Minibinder designs against a mycobacterial barstar-domain protein

The binder covers a mostly helical surface of the target, a barstar (barnase inhibitor) domain-containing protein from Mycobacteriaceae, and reaches onto a neighbouring strand. Leucines, aromatic rings and small polar side chains make up much of this surface, with charged residues at one end. All structures and binding effects described here are computed predictions, not measurements.

Target sequence: MKTYEIDGSAVASKADFFTEIGRAVNGEGGYFGSNLDALADCLRGGFGTPDDGKFRFVITSYKHVKDAVGEDVWSALLTIFTTEGVDLWLRS

Starting binder, 89 residues: NLSFKEYKKYLLNILLRDVRKIVKMFGPPNEEEIAKEGQRRAKKLFKKLAKLVPSGKSEKGRKKALYEAYVVALKEIVKFIKKAVEANQ

Predicted starting complex, target first:
């Protein structure tokens, strides 16, 4: 089981979230979506994630991410992980 | 191929499962209490929105509208769960 850790303390904006999740999955400068729709596509089809589907995400400092992206984007992010069936864990 | 009625039941079932998934993301101490209230609210809202789907559209169009109702209900319940978790911190 591969766990991708998203460092919420590194996220100061919506764009930073996409930079950070790209780094977490595909390394520095890596891509894992540049907007919500692209993220949903990456989660659904995989883009650098294990072919066996054995992976999950953890967001540390998640309240910082929520504050940085705003309530509407935050709700959309949680909705996307849920509807795409990808496990997400939120940690302080 | 599911009928409109069967698809509505299917979407309701996955909505109730989704409520539990979202609560689990946070892992609050009163997880079961929040999940049950979230499910009650999600069911009520989804059924209300599903009733507004027009009967005059094609079967495909009605199913699409029903899926959109599911997404709307899910988004509103995400907001409820976030507030409920924060209120217990």
């Amino acid at each position: 089981m591969k766990t991708y850790e998203i460092d919420g303390s590194a996220v100061a904006s919506k764009a930073d979230f996409f930079t950070e999740i790209g780094r977490a999955v595909n390394g520095e400068g890596g891509y894992f979506g540049s907007n919500l729709d692209a993220l949903a596509d990456c989660l659904r089809g995989g883009f650098g994630t294990p072919d066996d589907g054995k992976f999950r995400f953890v967001i540390t400092s998640y309240k910082h991410v929520k504050d940085a992206v705003g309530e509407d984007v935050w709700s959309a992010l949680l909705t996307i992980f849920t509807t795409e069936g990808v496990d997400l864990w939120l940690r302080s | 191929n599911l009928s409109f009625k069967e698809y509505k039941k299917y979407l309701l079932n996955i909505l109730l499962r989704d409520v539990r998934k979202i609560v689990k993301m946070f892992g609050p101490p009163n997880e079961e209490e929040i999940a049950k209230e979230g499910q009650r609210r999600a069911k009520k809202l989804f059924k209300k929105l599903a009733k507004l789907v027009p009967s005059g559209k094609s079967e495909k169009g009605r199913k699409k509208a029903l899926y959109e109702a599911y997404v709307v209900a899910l988004k509103e319940i995400v907001k409820f769960i976030k507030k409920a978790v924060e209120a217990n911190q």

At the start, binder helix 1 meets target Y62, L78, T82 and the strand from L88 to L90. Binder helix 3 runs along target E71 to T79 and reaches target K66, while the final loop meets target Y62 and K63. Each design is made from, and compared with, the best design so far. Residues belong to the binder unless marked as the target's.

Design 1. D18→R has a strongly negative predicted binding outlook. D18, in helix 1, rests against target T82, whereas the arginine variant cannot be placed reliably on the target. Both length and charge change, and either could be responsible.

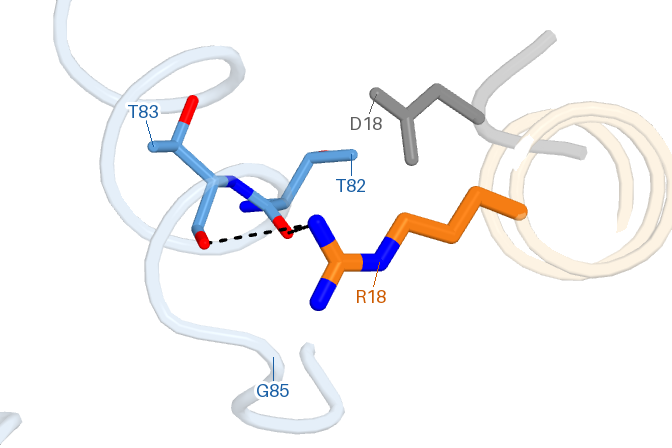
D18→R beside target T82, T83 and G85, with the old side chain in gray, the new one in orange and target residues in blue. Dashes in these pictures mark polar contacts in a single prediction; the description keeps to bonds found in a majority of the models.

Design 2. With F26→V and K75→E together, modelled engagement of the target falls sharply. F26, in helix 1, lies against target Y62, L78 and L90, while K75, in helix 3, only grazes target T79. The variant has no dependable bound arrangement. Valine may be too small to replace the ring, but its effect cannot be separated from the charge reversal.

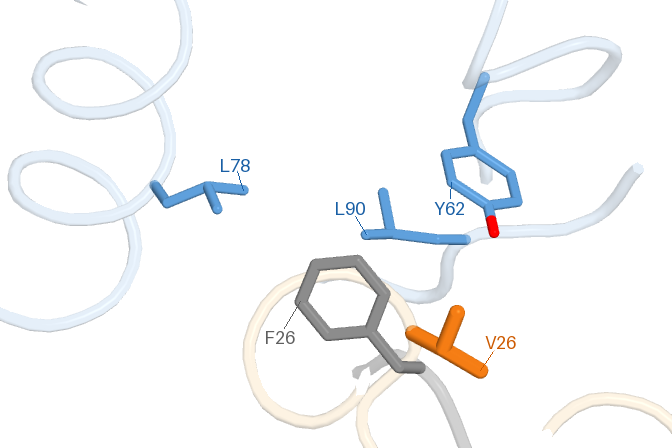
F26→V with target Y62, L78 and L90.

Design 3. In helix 3, Y70→N decreases predicted affinity. The tyrosine brushes target T83, and asparagine keeps no lasting contact. Elsewhere, K21 gains packing with target T82 and M25 with target L78, and E86 is no longer close to the like-charged target E71. However, K82 leaves target L78 and Q89 loses its hydrogen bond to target Y62, losses that may outweigh the gains.

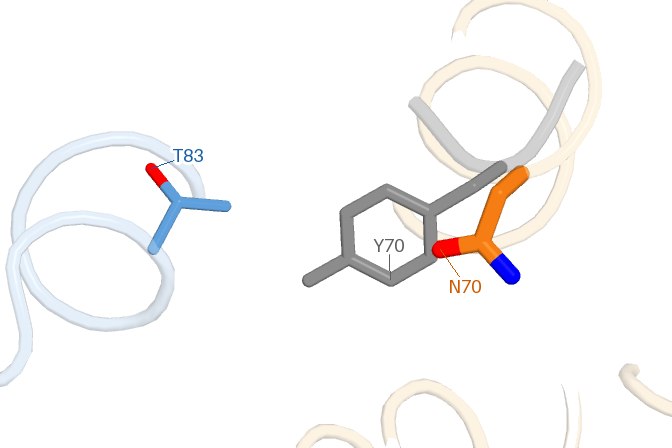
Y70→N with target T83.

Design 4. For F26→M with Q89→H, the computed outlook is much poorer. These mutations replace the ring against target Y62, L78 and L90 and the terminal glutamine that hydrogen-bonds to target Y62 and K63. No convincing complex emerges. Flexible methionine may fill the ring's place poorly, though histidine could also contribute.

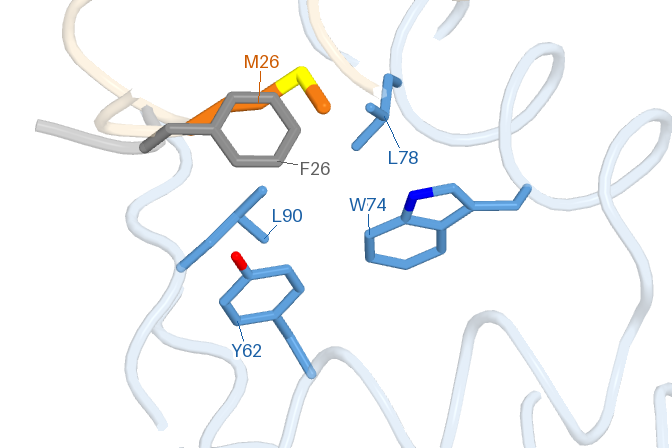
F26→M laid onto the earlier design's pose, with target Y62, W74, L78 and L90.

Design 5. Predicted engagement by the K79→R variant stays about the same. In helix 3, a lysine that skims target S75 becomes an arginine that forms a salt bridge with target D72. Water competes for surface charges, which may explain why the pairing adds so little. The starting binder remains the best design so far.

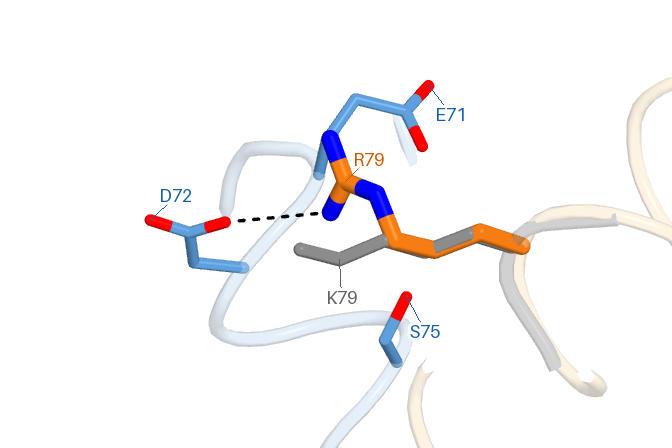
K79→R with target E71, D72 and S75.

Design 6. The D18→N mutation greatly decreases predicted affinity. Aspartate sits against target T82, but with asparagine the binder's placement becomes uncertain. Since the two are nearly the same size, the negative charge may matter here, although D18 shows no salt bridge to the target.

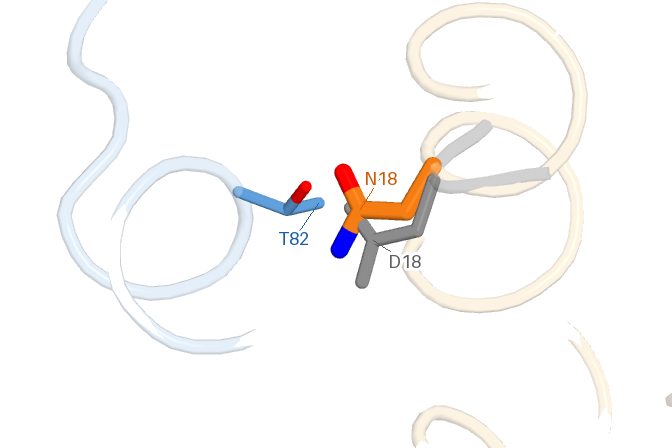
D18→N with target T82.

Design 7. Y70→L with K82→I has a strongly positive predicted outlook. In helix 3, K82 forms a salt bridge with target E71, hydrogen-bonds to that residue's backbone and to target S75, and lies against target W74 and L78. Isoleucine gives up the polar bonds and nestles against target W74, S75 and L78, plausibly avoiding the cost of partly burying a charge. L70 loses the tyrosine's light touch on target T83. Neither mutation is tested alone, so the credit cannot be divided. Both are carried forward.

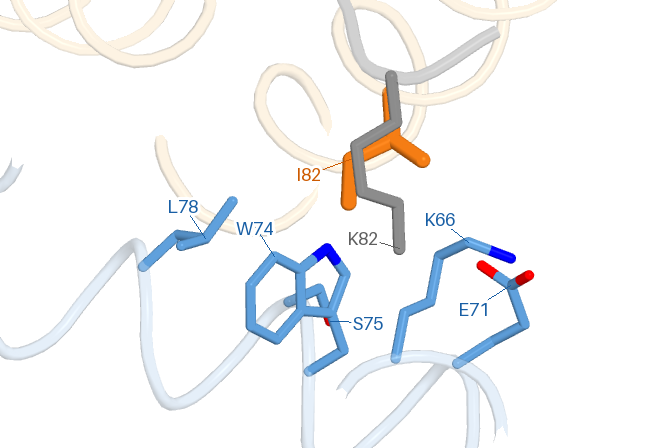
K82→I with target K66, E71, W74, S75 and L78.

Design 8. With V78→Y, modelled engagement weakens greatly. Both side chains reach from helix 3 to target S75 and L78, but with tyrosine present, I82 loses its contact with those same residues. The larger ring appears to crowd out its neighbour one turn along the helix.

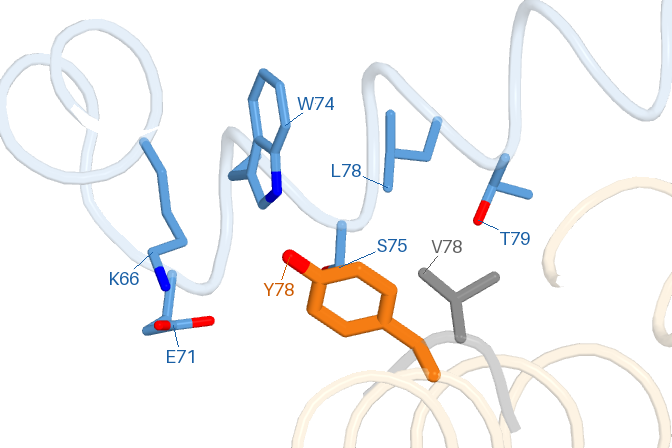
V78→Y with target residues including W74, S75, L78 and T79.

Design 9. The Y67→L mutation leaves predicted affinity essentially unaltered. Neither side chain at this helix 3 position makes sustained contact with the target, consistent with a site outside the interface. Y67 is retained.

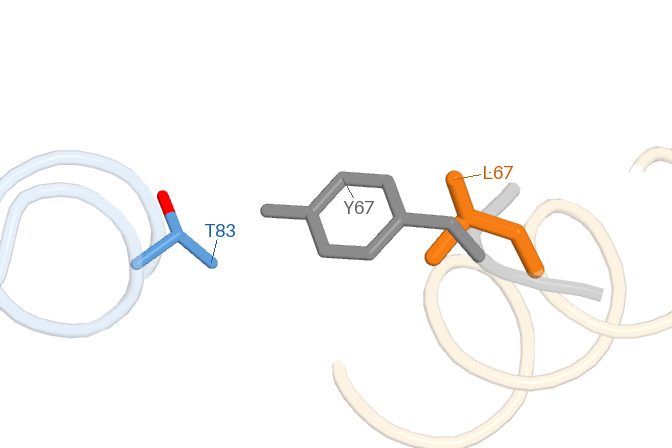
Y67→L with target T83.

Design 10. For K75→H, the computed binding outlook is positive. Where lysine only grazes target T79, histidine fits against target S75, A76 and T79 and hydrogen-bonds to that serine. A compact polar ring seems well matched to these small side chains, offering both a packing surface and a bonding partner. H75 joins the best design so far.

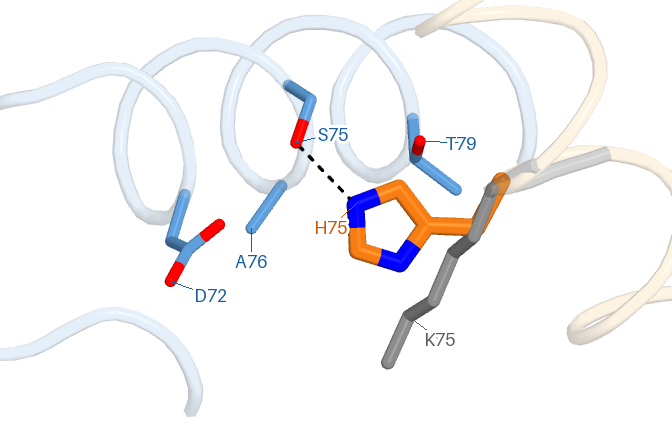
K75→H with target D72, S75, A76 and T79.

Design 11. With E86→Q and Q89→R, predicted engagement drops steeply. E86, in helix 3, forms a salt bridge with target K66 while sitting near the like-charged target E71, and glutamine scarcely reaches either. R89 loses the hydrogen bonds to target Y62 and K63. Any relief from repulsion seems outweighed by the lost bonds, and perhaps by added positive charge near the target's lysines.

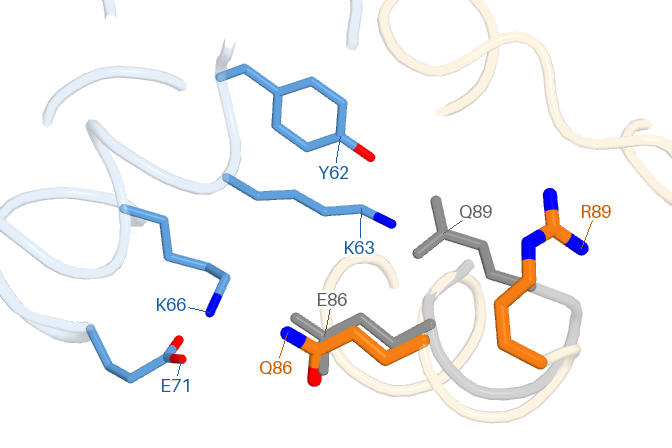
E86→Q and Q89→R with target Y62, K63, K66 and E71.

Design 12. Together, I82→L and Q89→D greatly decrease predicted affinity. Leucine keeps contact with target W74 but trades target S75 and L78 for target K66. D89 replaces glutamine's hydrogen bonds with a salt bridge to target K63. Elsewhere, K79 pairs with target D72, and K21 meets target T82 as L74 leaves it. The new salt bridges apparently cannot offset the disturbed packing, though either mutation could be the cause.

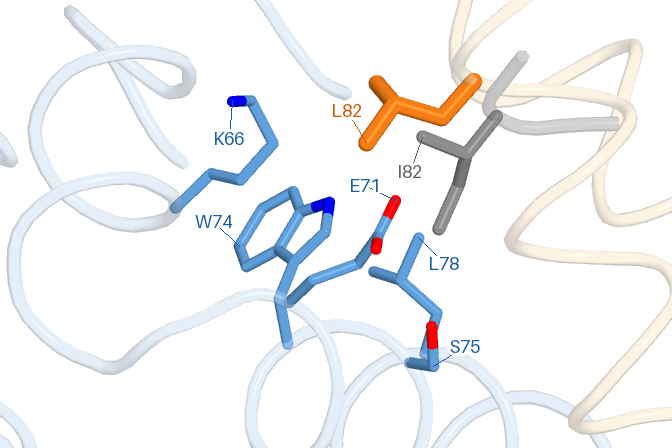
I82→L with target K66, E71, W74, S75 and L78.

Design 13. I22→V has a favorable predicted outlook. Both residues press from helix 1 against target T82, and the variant gains a hydrogen bond from H75 to the backbone of target A76. Removing one carbon may let the binder settle more snugly. V22 is carried forward.

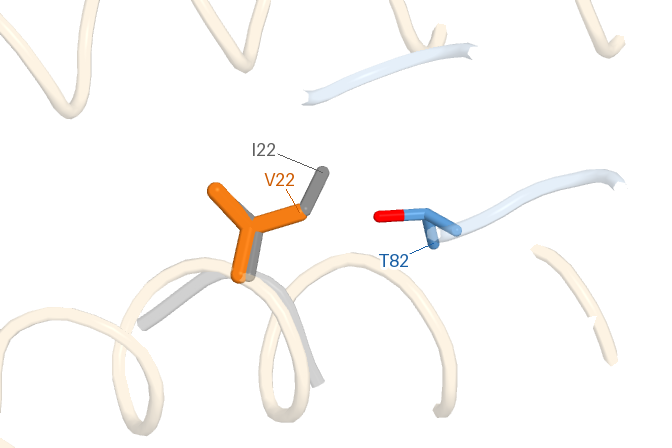
I22→V with target T82.

Design 14. Modelled engagement by the K24→E variant holds roughly steady. The helix 1 lysine lies along target W89, which glutamate only brushes. Tolerance of both reduced contact and reversed charge suggests a peripheral role. K24 stays.

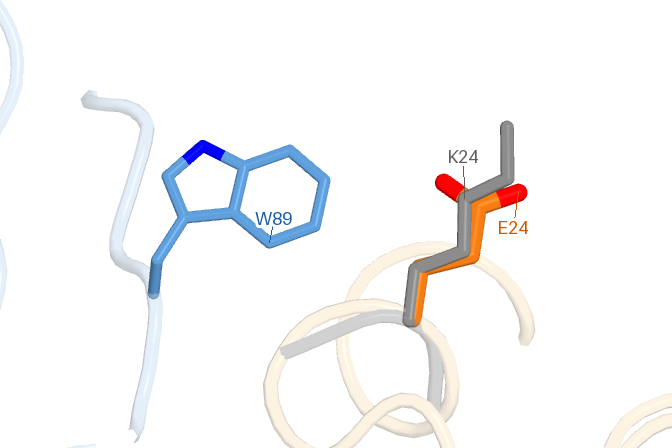
K24→E with target W89.

Design 15. At the binder's end, Q89→T makes little difference to predicted affinity. Hydrogen bonds to target Y62 and K63 give way to a glancing contact with that lysine. Those bonds thus seem dispensable, which points toward E86→Q and I82→L in designs 11 and 12, without clearing the charged replacements at position 89. Q89 stays.

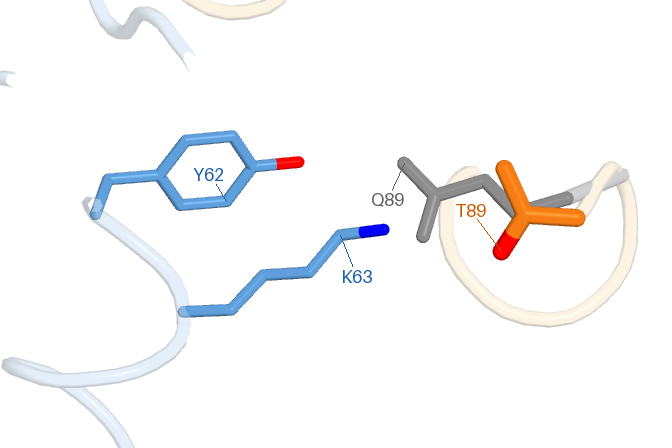
Q89→T with target Y62 and K63.

Design 16. For D18→T, the computed outlook is strongly negative. Threonine still meets target T82, as M25 now does too, but L74 loses that contact. H75 also loses its packing and backbone hydrogen bond with target A76. Aspartate may therefore help position both helices in a way that simply touching the target does not.

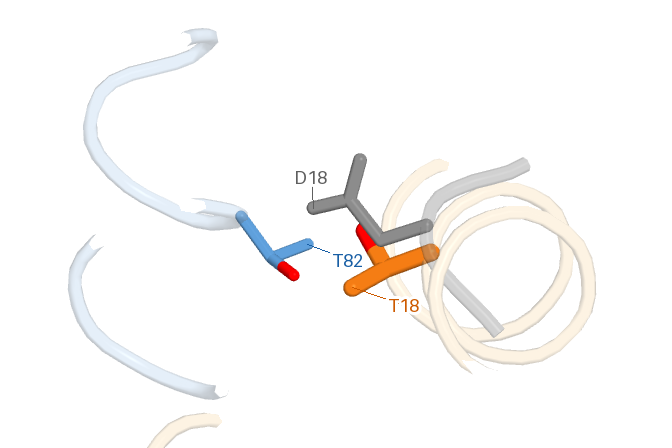
D18→T with target T82.

Design 17. With R62→K, predicted engagement is about unchanged. Both residues are positively charged, and neither maintains contact with the target from this part of helix 3. R62 is retained.

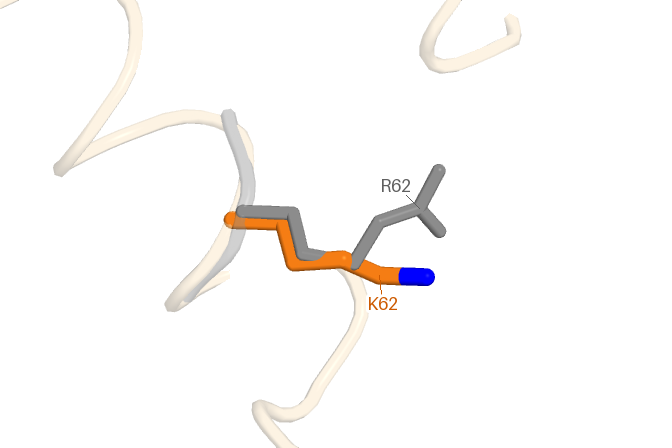
R62→K, with no target residue close enough to be drawn.

The best design overall is design 13, which carries I22→V, Y70→L, K75→H and K82→I and is predicted to bind far better than the start, with a confidently modelled interface.

Final sequence: NLSFKEYKKYLLNILLRDVRKVVKMFGPPNEEEIAKEGQRRAKKLFKKLAKLVPSGKSEKGRKKALYEALVVALHEIVKFIIKAVEANQ

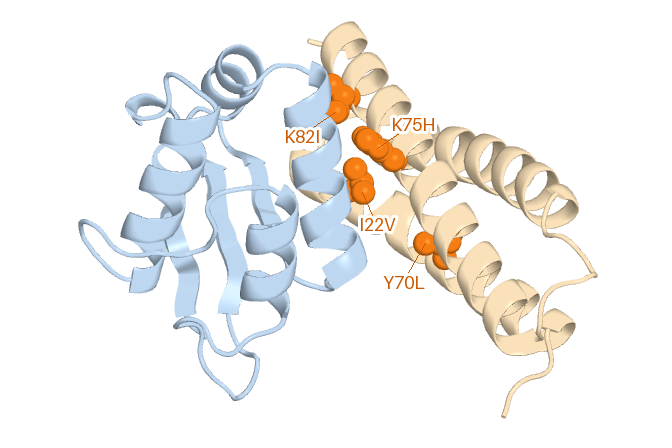
The final complex, with the target in pale blue, the binder in pale orange and side chains that differ from the start as orange spheres.

The predictions favor close-fitting nonpolar side chains around target L78. In the best design, M25 and F26 cover it and the adjacent strand, where M25 makes a backbone hydrogen bond with target L90, while V78 and I82 approach from helix 3. Support for F26 and I82 comes only from paired mutations. Along the target helix, the predictions prefer histidine at binder position 75, valine over isoleucine at 22, and aspartate at 18 over arginine, asparagine or threonine. An acid at binder position 86, facing target K66, also looks worth keeping, again on paired evidence.

The models argue against a bulky ring at binder position 78, asparagine at 70, and trading packing for surface salt bridges. The substitutions tried at binder positions 24, 62, 67 and 79, and threonine at 89, are tolerated but bring no clear predicted gain.